# Mutations in an antibody Fv against the LTD domain of human lamin tail domain-containing protein 1

Target LTD domain: EVGQFTSSSLGDVEIAEVNVKGLFVKLINSSLDKEMAIGDHILQQNVNGQTISLYRFLPNIVMQANSTVTVWAAASEAKHQPPSDFLWKEQDKFRASPDCITILCKPNGQAIAWYTPIH

Starting Fv: VH: EVQLVQSGAEVKKPGASVKVSCKASGYPFFIYTFHWVRQAPGQGLEWIGGIVPYNGKTYYRRKFQGRVTMTADTSTSTVYMELSSLRSEDTAVYYCARLSALLILPEEDFGYWGQGTLVTVSS VL: DVQVTQSPSSLSASVGDRVTITCRSSQSSYETLGFNGLSWYLHKPGKAPQLLIYDASTRASGVPDRFSGSGSGTDFTLTISSLQPEDFATYYCLQDQGNIYTFGQGTKVEIK

Co-folded model of the target and the binder:
């Protein structure tokens, strides 16, 4: 319960996990048959009403149906292997503390998925 | 689609407390910070404080610390402001608002205000 | 607490005039990830305040392009390039200082 999170979304793509050590954020497309364009989408983290990090996907990235995409922080030492794995060299670690929410947004900033602490 | 609906006007005596509610509709409630702002007669807008609903964190203007309590009920999408030890100077219209944010969210998700609640403190 | 002062406190102008309102604070506006916490609001009697500008210079949806914002740090400006009859109101800047917010004292714009 303490330090637990829940994932919510307006559609089929949701935030499956923010790694507890801050090494990655994993997205999942739960549609069995529909791909999702995530190019230029924004992954941001917010603490106490303030945005503390912002990652923008490059253009023309597509999530296949029933697939995952992982954005890796620099501390993970993961390899950049699109379209499934994206290394974010500029961010040492994601924030995984219970005061942080993680939000996936369309290019215009509209939130479509969020990963929030359970009270 | 976003609406902030506040509770009705209140008349209070000095020394009493008042609790004003603000019910949010439209999606999503708890990822936004909510703020309380007042305007006394003949005065400008004055920020009182804000609350982050998902964890209950509050921030208050120093002059109100000790007299104000803000809470949120995520199950009803409602935020509250309670102001205690009321004085005649607390007579004002009280607004709840989603003020400008530093997030890249659609502008339609902030800059919204409730209709205001008149609180009158008179002996 | 941060001091936020608008100038002028009031003004009278004619339709078509260019109006400039300044907002100066004792501390720099909070910025994160390239976004500025300074915004401008319009307030008419009997109505809730209306957002005009956020991120120092970005117009809110539905706001006419005669409204523009500029500035950084401690000094910001709202400009109305050609004043219209519906623009009479009191204008407020709002400064974000990292979850503490401060309004300027307001600028009343009267149209003749």

The site spans target strands carrying Ile42, Thr51, Leu54, Ile101, Ile103 and Trp114, with loops around Asn48, Asp99 and Gly109. Binder residues are marked HC (heavy chain) or LC (light chain), and numbering is sequential along each chain. All structures and binding effects described here are computed predictions, not measurements.

Initially, CDR-H1 covers the hydrophobic patch around target Trp114, and CDR-H2 hydrogen-bonds to target Asn48 and Asp99. CDR-H3 reaches from target Thr51 to Gln110, while the light chain lies against target Gln50 and its neighbours. Each design is compared with the baseline, the best design so far.

## Design 1: HC Phe30→Ile/HC Leu103→Val

These two mutations are expected to enhance affinity greatly, and they become the baseline. In CDR-H1, HC Phe30 rests against target Trp114 and Thr116, which isoleucine only grazes. In CDR-H3, HC Leu103 contacts target Asn46 and Thr51, whereas valine just reaches Thr51. Smaller side chains may let the loops settle better, but the lighter contacts do not themselves explain the gain.

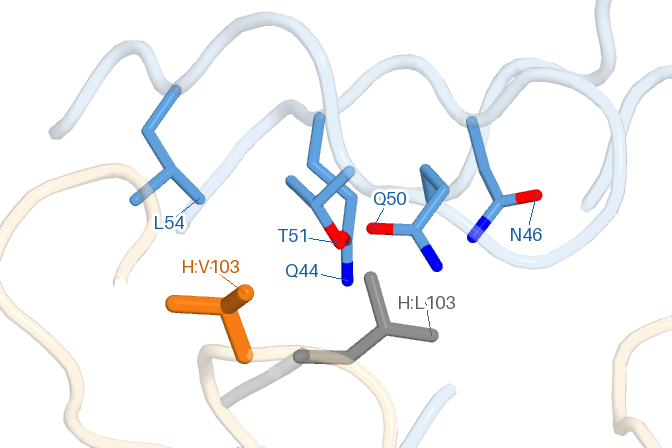
HC Leu103→Val near target Asn46 and Thr51, with the old side chain gray, the new one orange and target residues blue. Throughout, dashed lines are the polar contacts of just the one model drawn; some don't hold up in repeat predictions, and the text doesn't count them.

## Design 2: HC Ala101→Gly/HC Ile104→Pro/HC Leu105→Gly

A slight enhancement of affinity is expected, and all three CDR-H3 mutations are carried forward. HC position 101 has no stable target contact either way, and position 105 still brushes target Asn108 and Gly109. HC Ile104 lies against target Leu54, while proline only skims Leu54 and Thr51. Since glycine frees the backbone and proline restricts it, the benefit may lie in loop shape.

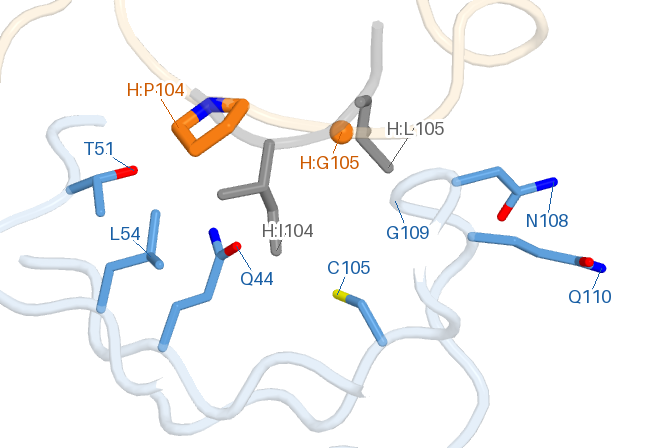
HC Ile104→Pro/HC Leu105→Gly near target Thr51, Leu54, Asn108 and Gly109.

## Design 3: HC Val103→Asn/HC Glu108→Thr/LC Asn99→Thr

This combination is expected to reduce affinity sharply, so the baseline stands. Beforehand, the two HC residues touch the target only lightly, while LC Asn99 in CDR-L3 hydrogen-bonds to the target Asn48 backbone and rests on Gln50. The mutant cannot be placed reliably on the target, leaving its contacts and the responsible mutation unknown.

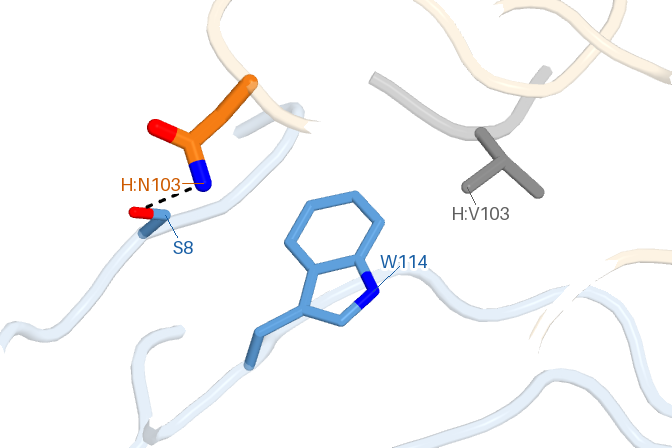
HC Val103→Asn, with the old binder overlaid on the new pose and target Ser8 and Trp114 drawn.

## Design 4: HC Pro104→His/LC Phe35→Val

Affinity is expected to stay about the same, and neither mutation is kept. Histidine, like HC Pro104, makes only glancing contacts. In CDR-L1, valine loses the packing of LC Phe35 against target Leu54, and LC Leu33 leaves target Thr51 and Ser53. New contacts from HC Tyr27, including a hydrogen bond to target Gln110, may compensate.

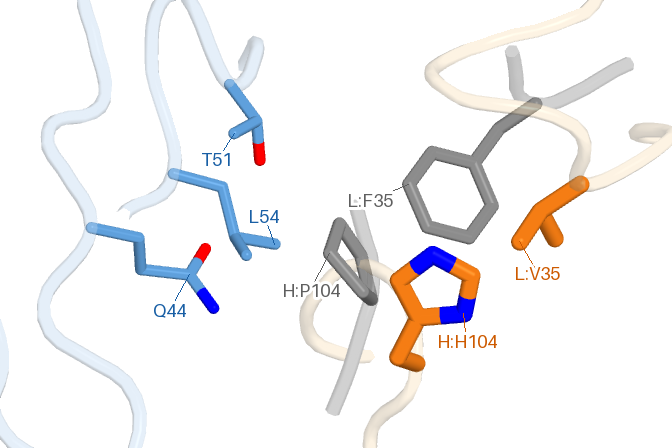
HC Pro104→His/LC Phe35→Val with target Gln44, Thr51 and Leu54.

## Design 5: LC Asp96→Asn/LC Gln97→Asn

This CDR-L3 pair leaves expected affinity essentially unchanged and is set aside. Neither original residue contacts the target steadily, and of the replacements only LC Asn96 grazes target Gln50. LC Asn99 loses its hold on target Asn48 and Gln50, a loss perhaps balanced by new contacts from HC Tyr27 and HC Asn55.

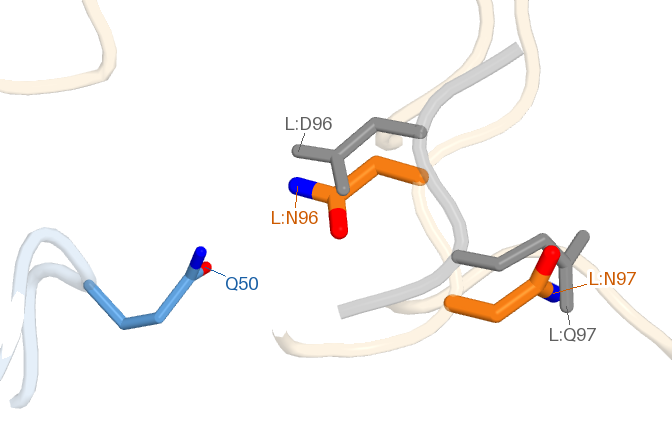
LC Asp96→Asn/LC Gln97→Asn beside target Gln50.

## Design 6: LC Glu31→Arg/LC Asn99→Gly

No appreciable change in affinity is expected, and the baseline remains. The charge reversal in CDR-L1 brings a previously unengaged position into faint contact with target Gly49 and Gln50. Glycine lacks the amide that bonds LC Asn99 to the target Asn48 backbone, but HC Tyr59 now bonds to that backbone and may stand in.

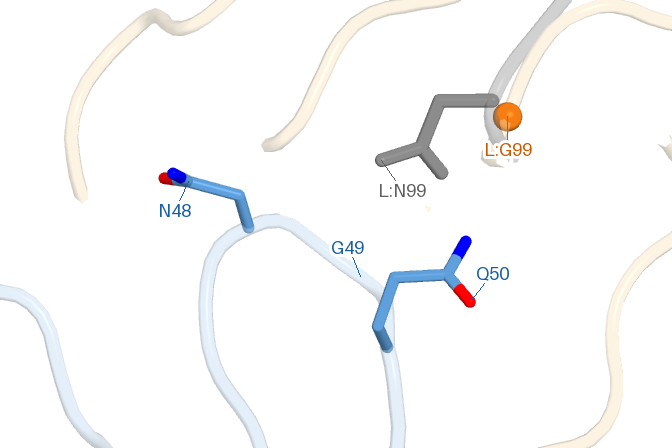
LC Asn99→Gly beside target Asn48, Gly49 and Gln50.

## Design 7: LC Phe35→Tyr/LC Asn99→Gly

Together these mutations are expected to reduce affinity greatly, and they are dropped. Tyrosine loses the contact of LC Phe35 with target Leu54, glycine again gives up the bond to target Asn48, and the binder shifts. Design 4 tolerates the first loss and design 6 the second, so the cause may be their combination or the added hydroxyl.

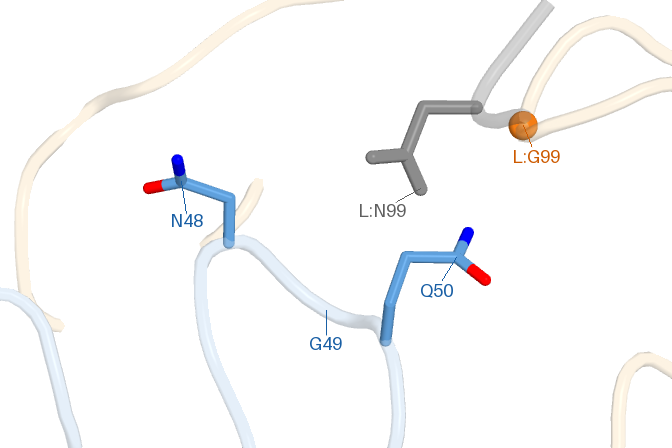
LC Asn99→Gly with the target segment from Asn48 to Gln50.

## Design 8: HC Gly105→Phe/LC Asn99→Gly

Expected affinity is roughly level with the baseline, which is retained. Where HC Gly105 made only light contact, the ring packs against target Ile42, Pro107, Asn108 and Gly109. HC Tyr59 again replaces LC Asn99 in bonding to target Asn48. The extra packing brings no evident net benefit.

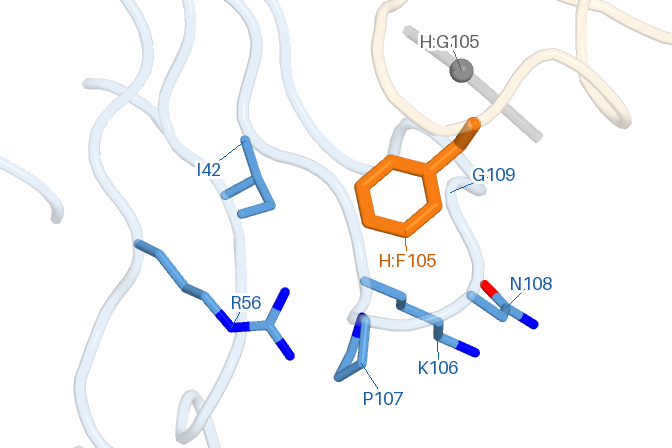
HC Gly105→Phe among target Ile42, Pro107, Asn108 and Gly109.

## Design 9: HC Pro104→Phe/HC Pro106→Phe

Replacing both prolines is expected to reduce affinity slightly, so the baseline holds. HC position 104 loses its faint contacts with target Thr51 and Leu54. HC position 106 goes from grazing target Asn108 to lying against Ile42, Leu54 and Gly109. Losing two backbone constraints may cost more than this packing returns.

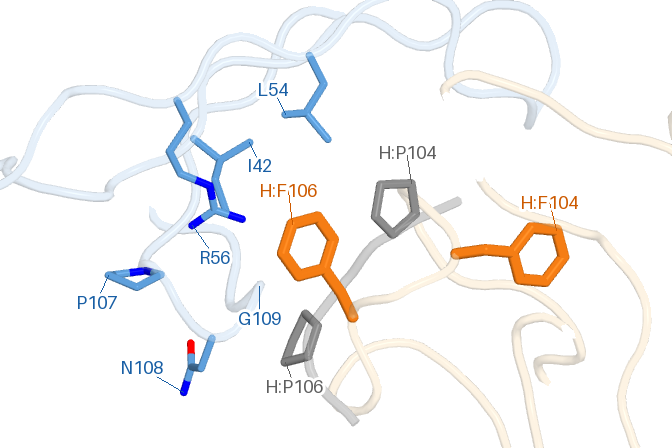
HC Pro104→Phe/HC Pro106→Phe near target Ile42, Leu54 and Gly109, with the old binder overlaid on the new pose.

## Design 10: HC Pro28→Phe/HC Ile31→Leu/HC Thr33→Ser

A large reduction in affinity is expected from this CDR-H1 set, which is discarded. Phenylalanine keeps proline's contact with target Trp114 and adds Leu10 and Ala111, while serine, like threonine, skims target Gly49. Leucine retains target Trp114 but loses the contacts of HC Ile31 with target Ile101 and Ile103. Isoleucine's branching may fit this patch better, although that mutation is not isolated and LC Leu33 also loses contacts.

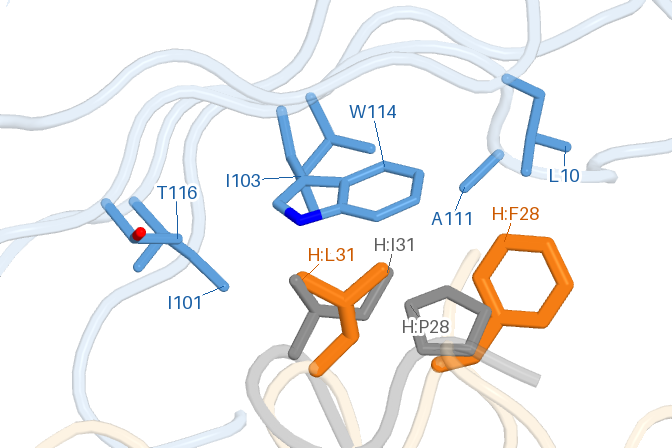
HC Pro28→Phe/HC Ile31→Leu near target Leu10, Ile101, Ile103 and Trp114.

## Design 11: HC Pro28→Tyr/LC Asn99→Leu

The pair is expected to reduce affinity and is not adopted. Tyrosine stays on target Trp114, adding contact with Leu10 and a hydrogen bond to Gln110. Leucine lies against target Gly49 and Gln50 but cannot reproduce asparagine's bond to Asn48, though HC Tyr59 supplies one. A nonpolar group beside this polar loop, or bulk in place of HC Pro28, may be responsible.

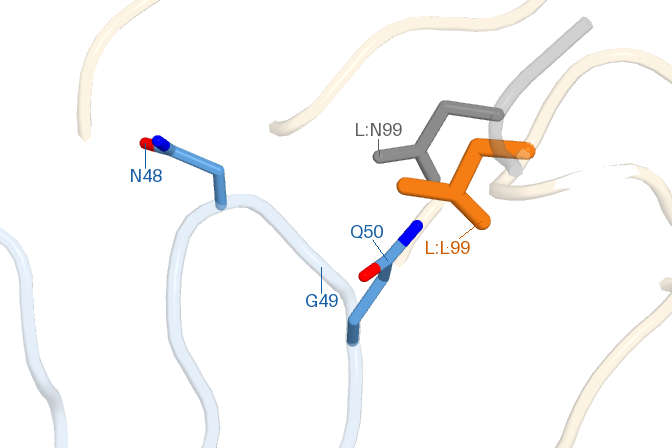
LC Asn99→Leu beside target Asn48, Gly49 and Gln50.

## Design 12: HC Ser100→Thr/HC Pro106→Gly/HC Glu108→Tyr

These CDR-H3 mutations are expected to enhance affinity, and all three join the baseline. HC Thr100 and HC Gly106 make no stable target contact. Whereas HC Glu108 only brushes target Gln110, tyrosine lies along target Asn108, Gly109 and Gln110, and CDR-L1 gains packing against target Thr51 and Leu54. A flat ring plausibly suits the exposed backbone around a glycine, though the other two mutations may help by reshaping CDR-H3.

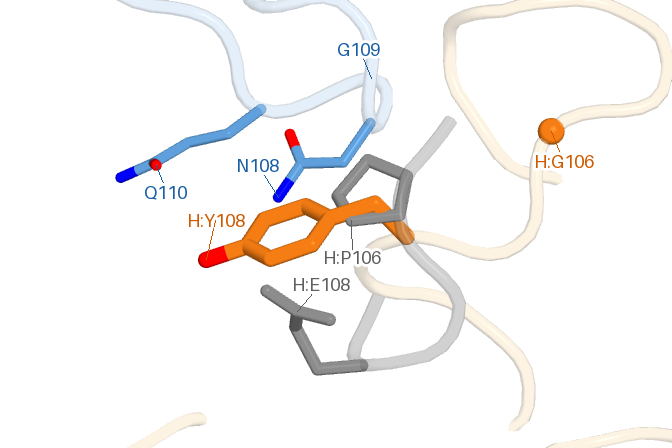
HC Pro106→Gly/HC Glu108→Tyr near target Asn108, Gly109 and Gln110, with the old binder overlaid on the new pose.

## Design 13: HC Tyr54→His/HC Pro104→Ile/HC Tyr108→Glu

Expected affinity is greatly reduced, and the baseline is kept. In CDR-H2, histidine preserves the packing of HC Tyr54 but loses its hydrogen bonds to the target Asn48 and Asp99 backbones, probably because it is shorter. Isoleucine trades proline's packing against target Thr51 for scattered light contacts, and glutamate gives up the ring's fit along target Asn108 to Gln110. Any of these losses could contribute.

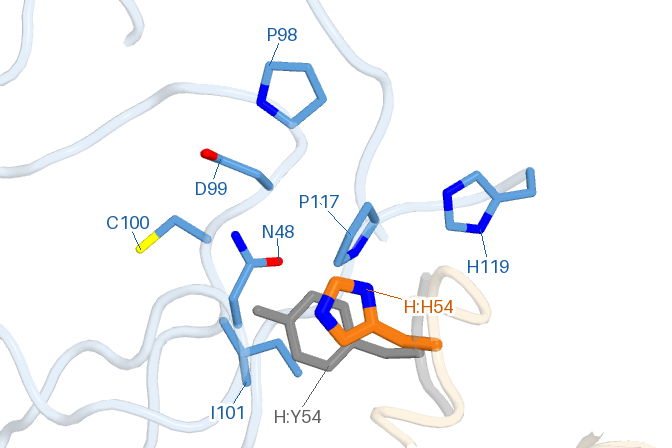
HC Tyr54→His among target Asn48, Asp99, Ile101, Pro117 and His119.

## Design 14: LC Ser29→Pro/LC Asp96→Asn/LC Asn99→Gly

This set is expected to reduce affinity and is not carried forward. LC position 29 has no stable contact either way, and LC Asn96 merely grazes target Gln50. In this baseline LC Asn99 hydrogen-bonds to both target Gln50 and the Asn48 backbone, so glycine may cost more than before, even with HC Tyr59 bonding to Asn48. CDR-H3 also loses some packing.

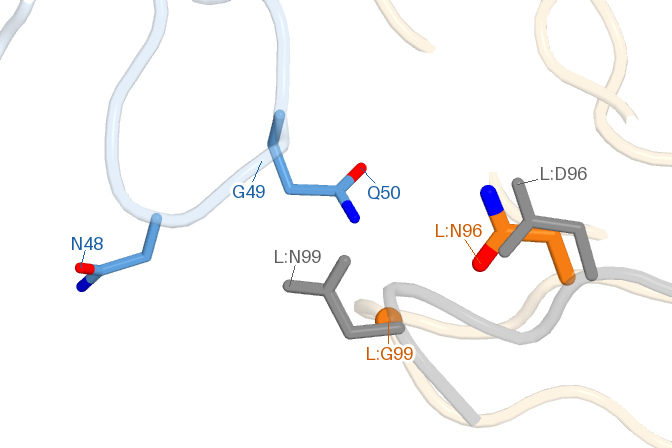
LC Asp96→Asn/LC Asn99→Gly beside target Asn48, Gly49 and Gln50.

## The final design and what the target favors

Design 12, which includes the mutations of designs 1 and 2, is the best overall. Its interface is modelled with confidence, and its expected affinity is far above that of the starting Fv.

Final Fv: VH: EVQLVQSGAEVKKPGASVKVSCKASGYPFIIYTFHWVRQAPGQGLEWIGGIVPYNGKTYYRRKFQGRVTMTADTSTSTVYMELSSLRSEDTAVYYCARLTGLVPGGEYDFGYWGQGTLVTVSS VL: DVQVTQSPSSLSASVGDRVTITCRSSQSSYETLGFNGLSWYLHKPGKAPQLLIYDASTRASGVPDRFSGSGSGTDFTLTISSLQPEDFATYYCLQDQGNIYTFGQGTKVEIK

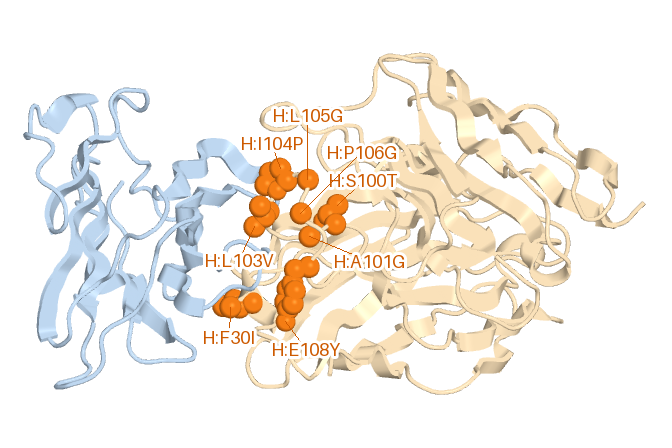
The final complex, with the target pale blue, the binder pale orange and side chains that differ from the start as orange spheres.

Because every design combines mutations, preferences at single positions are inferences. The predictions favor compact nonpolar residues on the hydrophobic strands: HC Pro28 and HC Ile31 at target Trp114, HC Val103 at target Ile42 and Cys105, and LC Leu33 at target Thr51 and Leu54. Around target Asn48 and Gln50, they favor hydrogen-bonding side chains, namely HC Tyr54, HC Asn55, LC Tyr30 and LC Asn99, although the last is sometimes dispensable. In CDR-H3, they favor a glycine-rich loop in which the HC Leu102 backbone bonds to target Gln44 and Thr51 and the HC Tyr108 ring covers target Asn108 to Gln110.

The predictions disfavor combinations that put an aromatic ring at HC position 28, shorten HC Tyr54, make HC Val103 polar, or pair LC Tyr35 with LC Gly99. Adding bulk that makes more contacts does not reliably raise predicted affinity.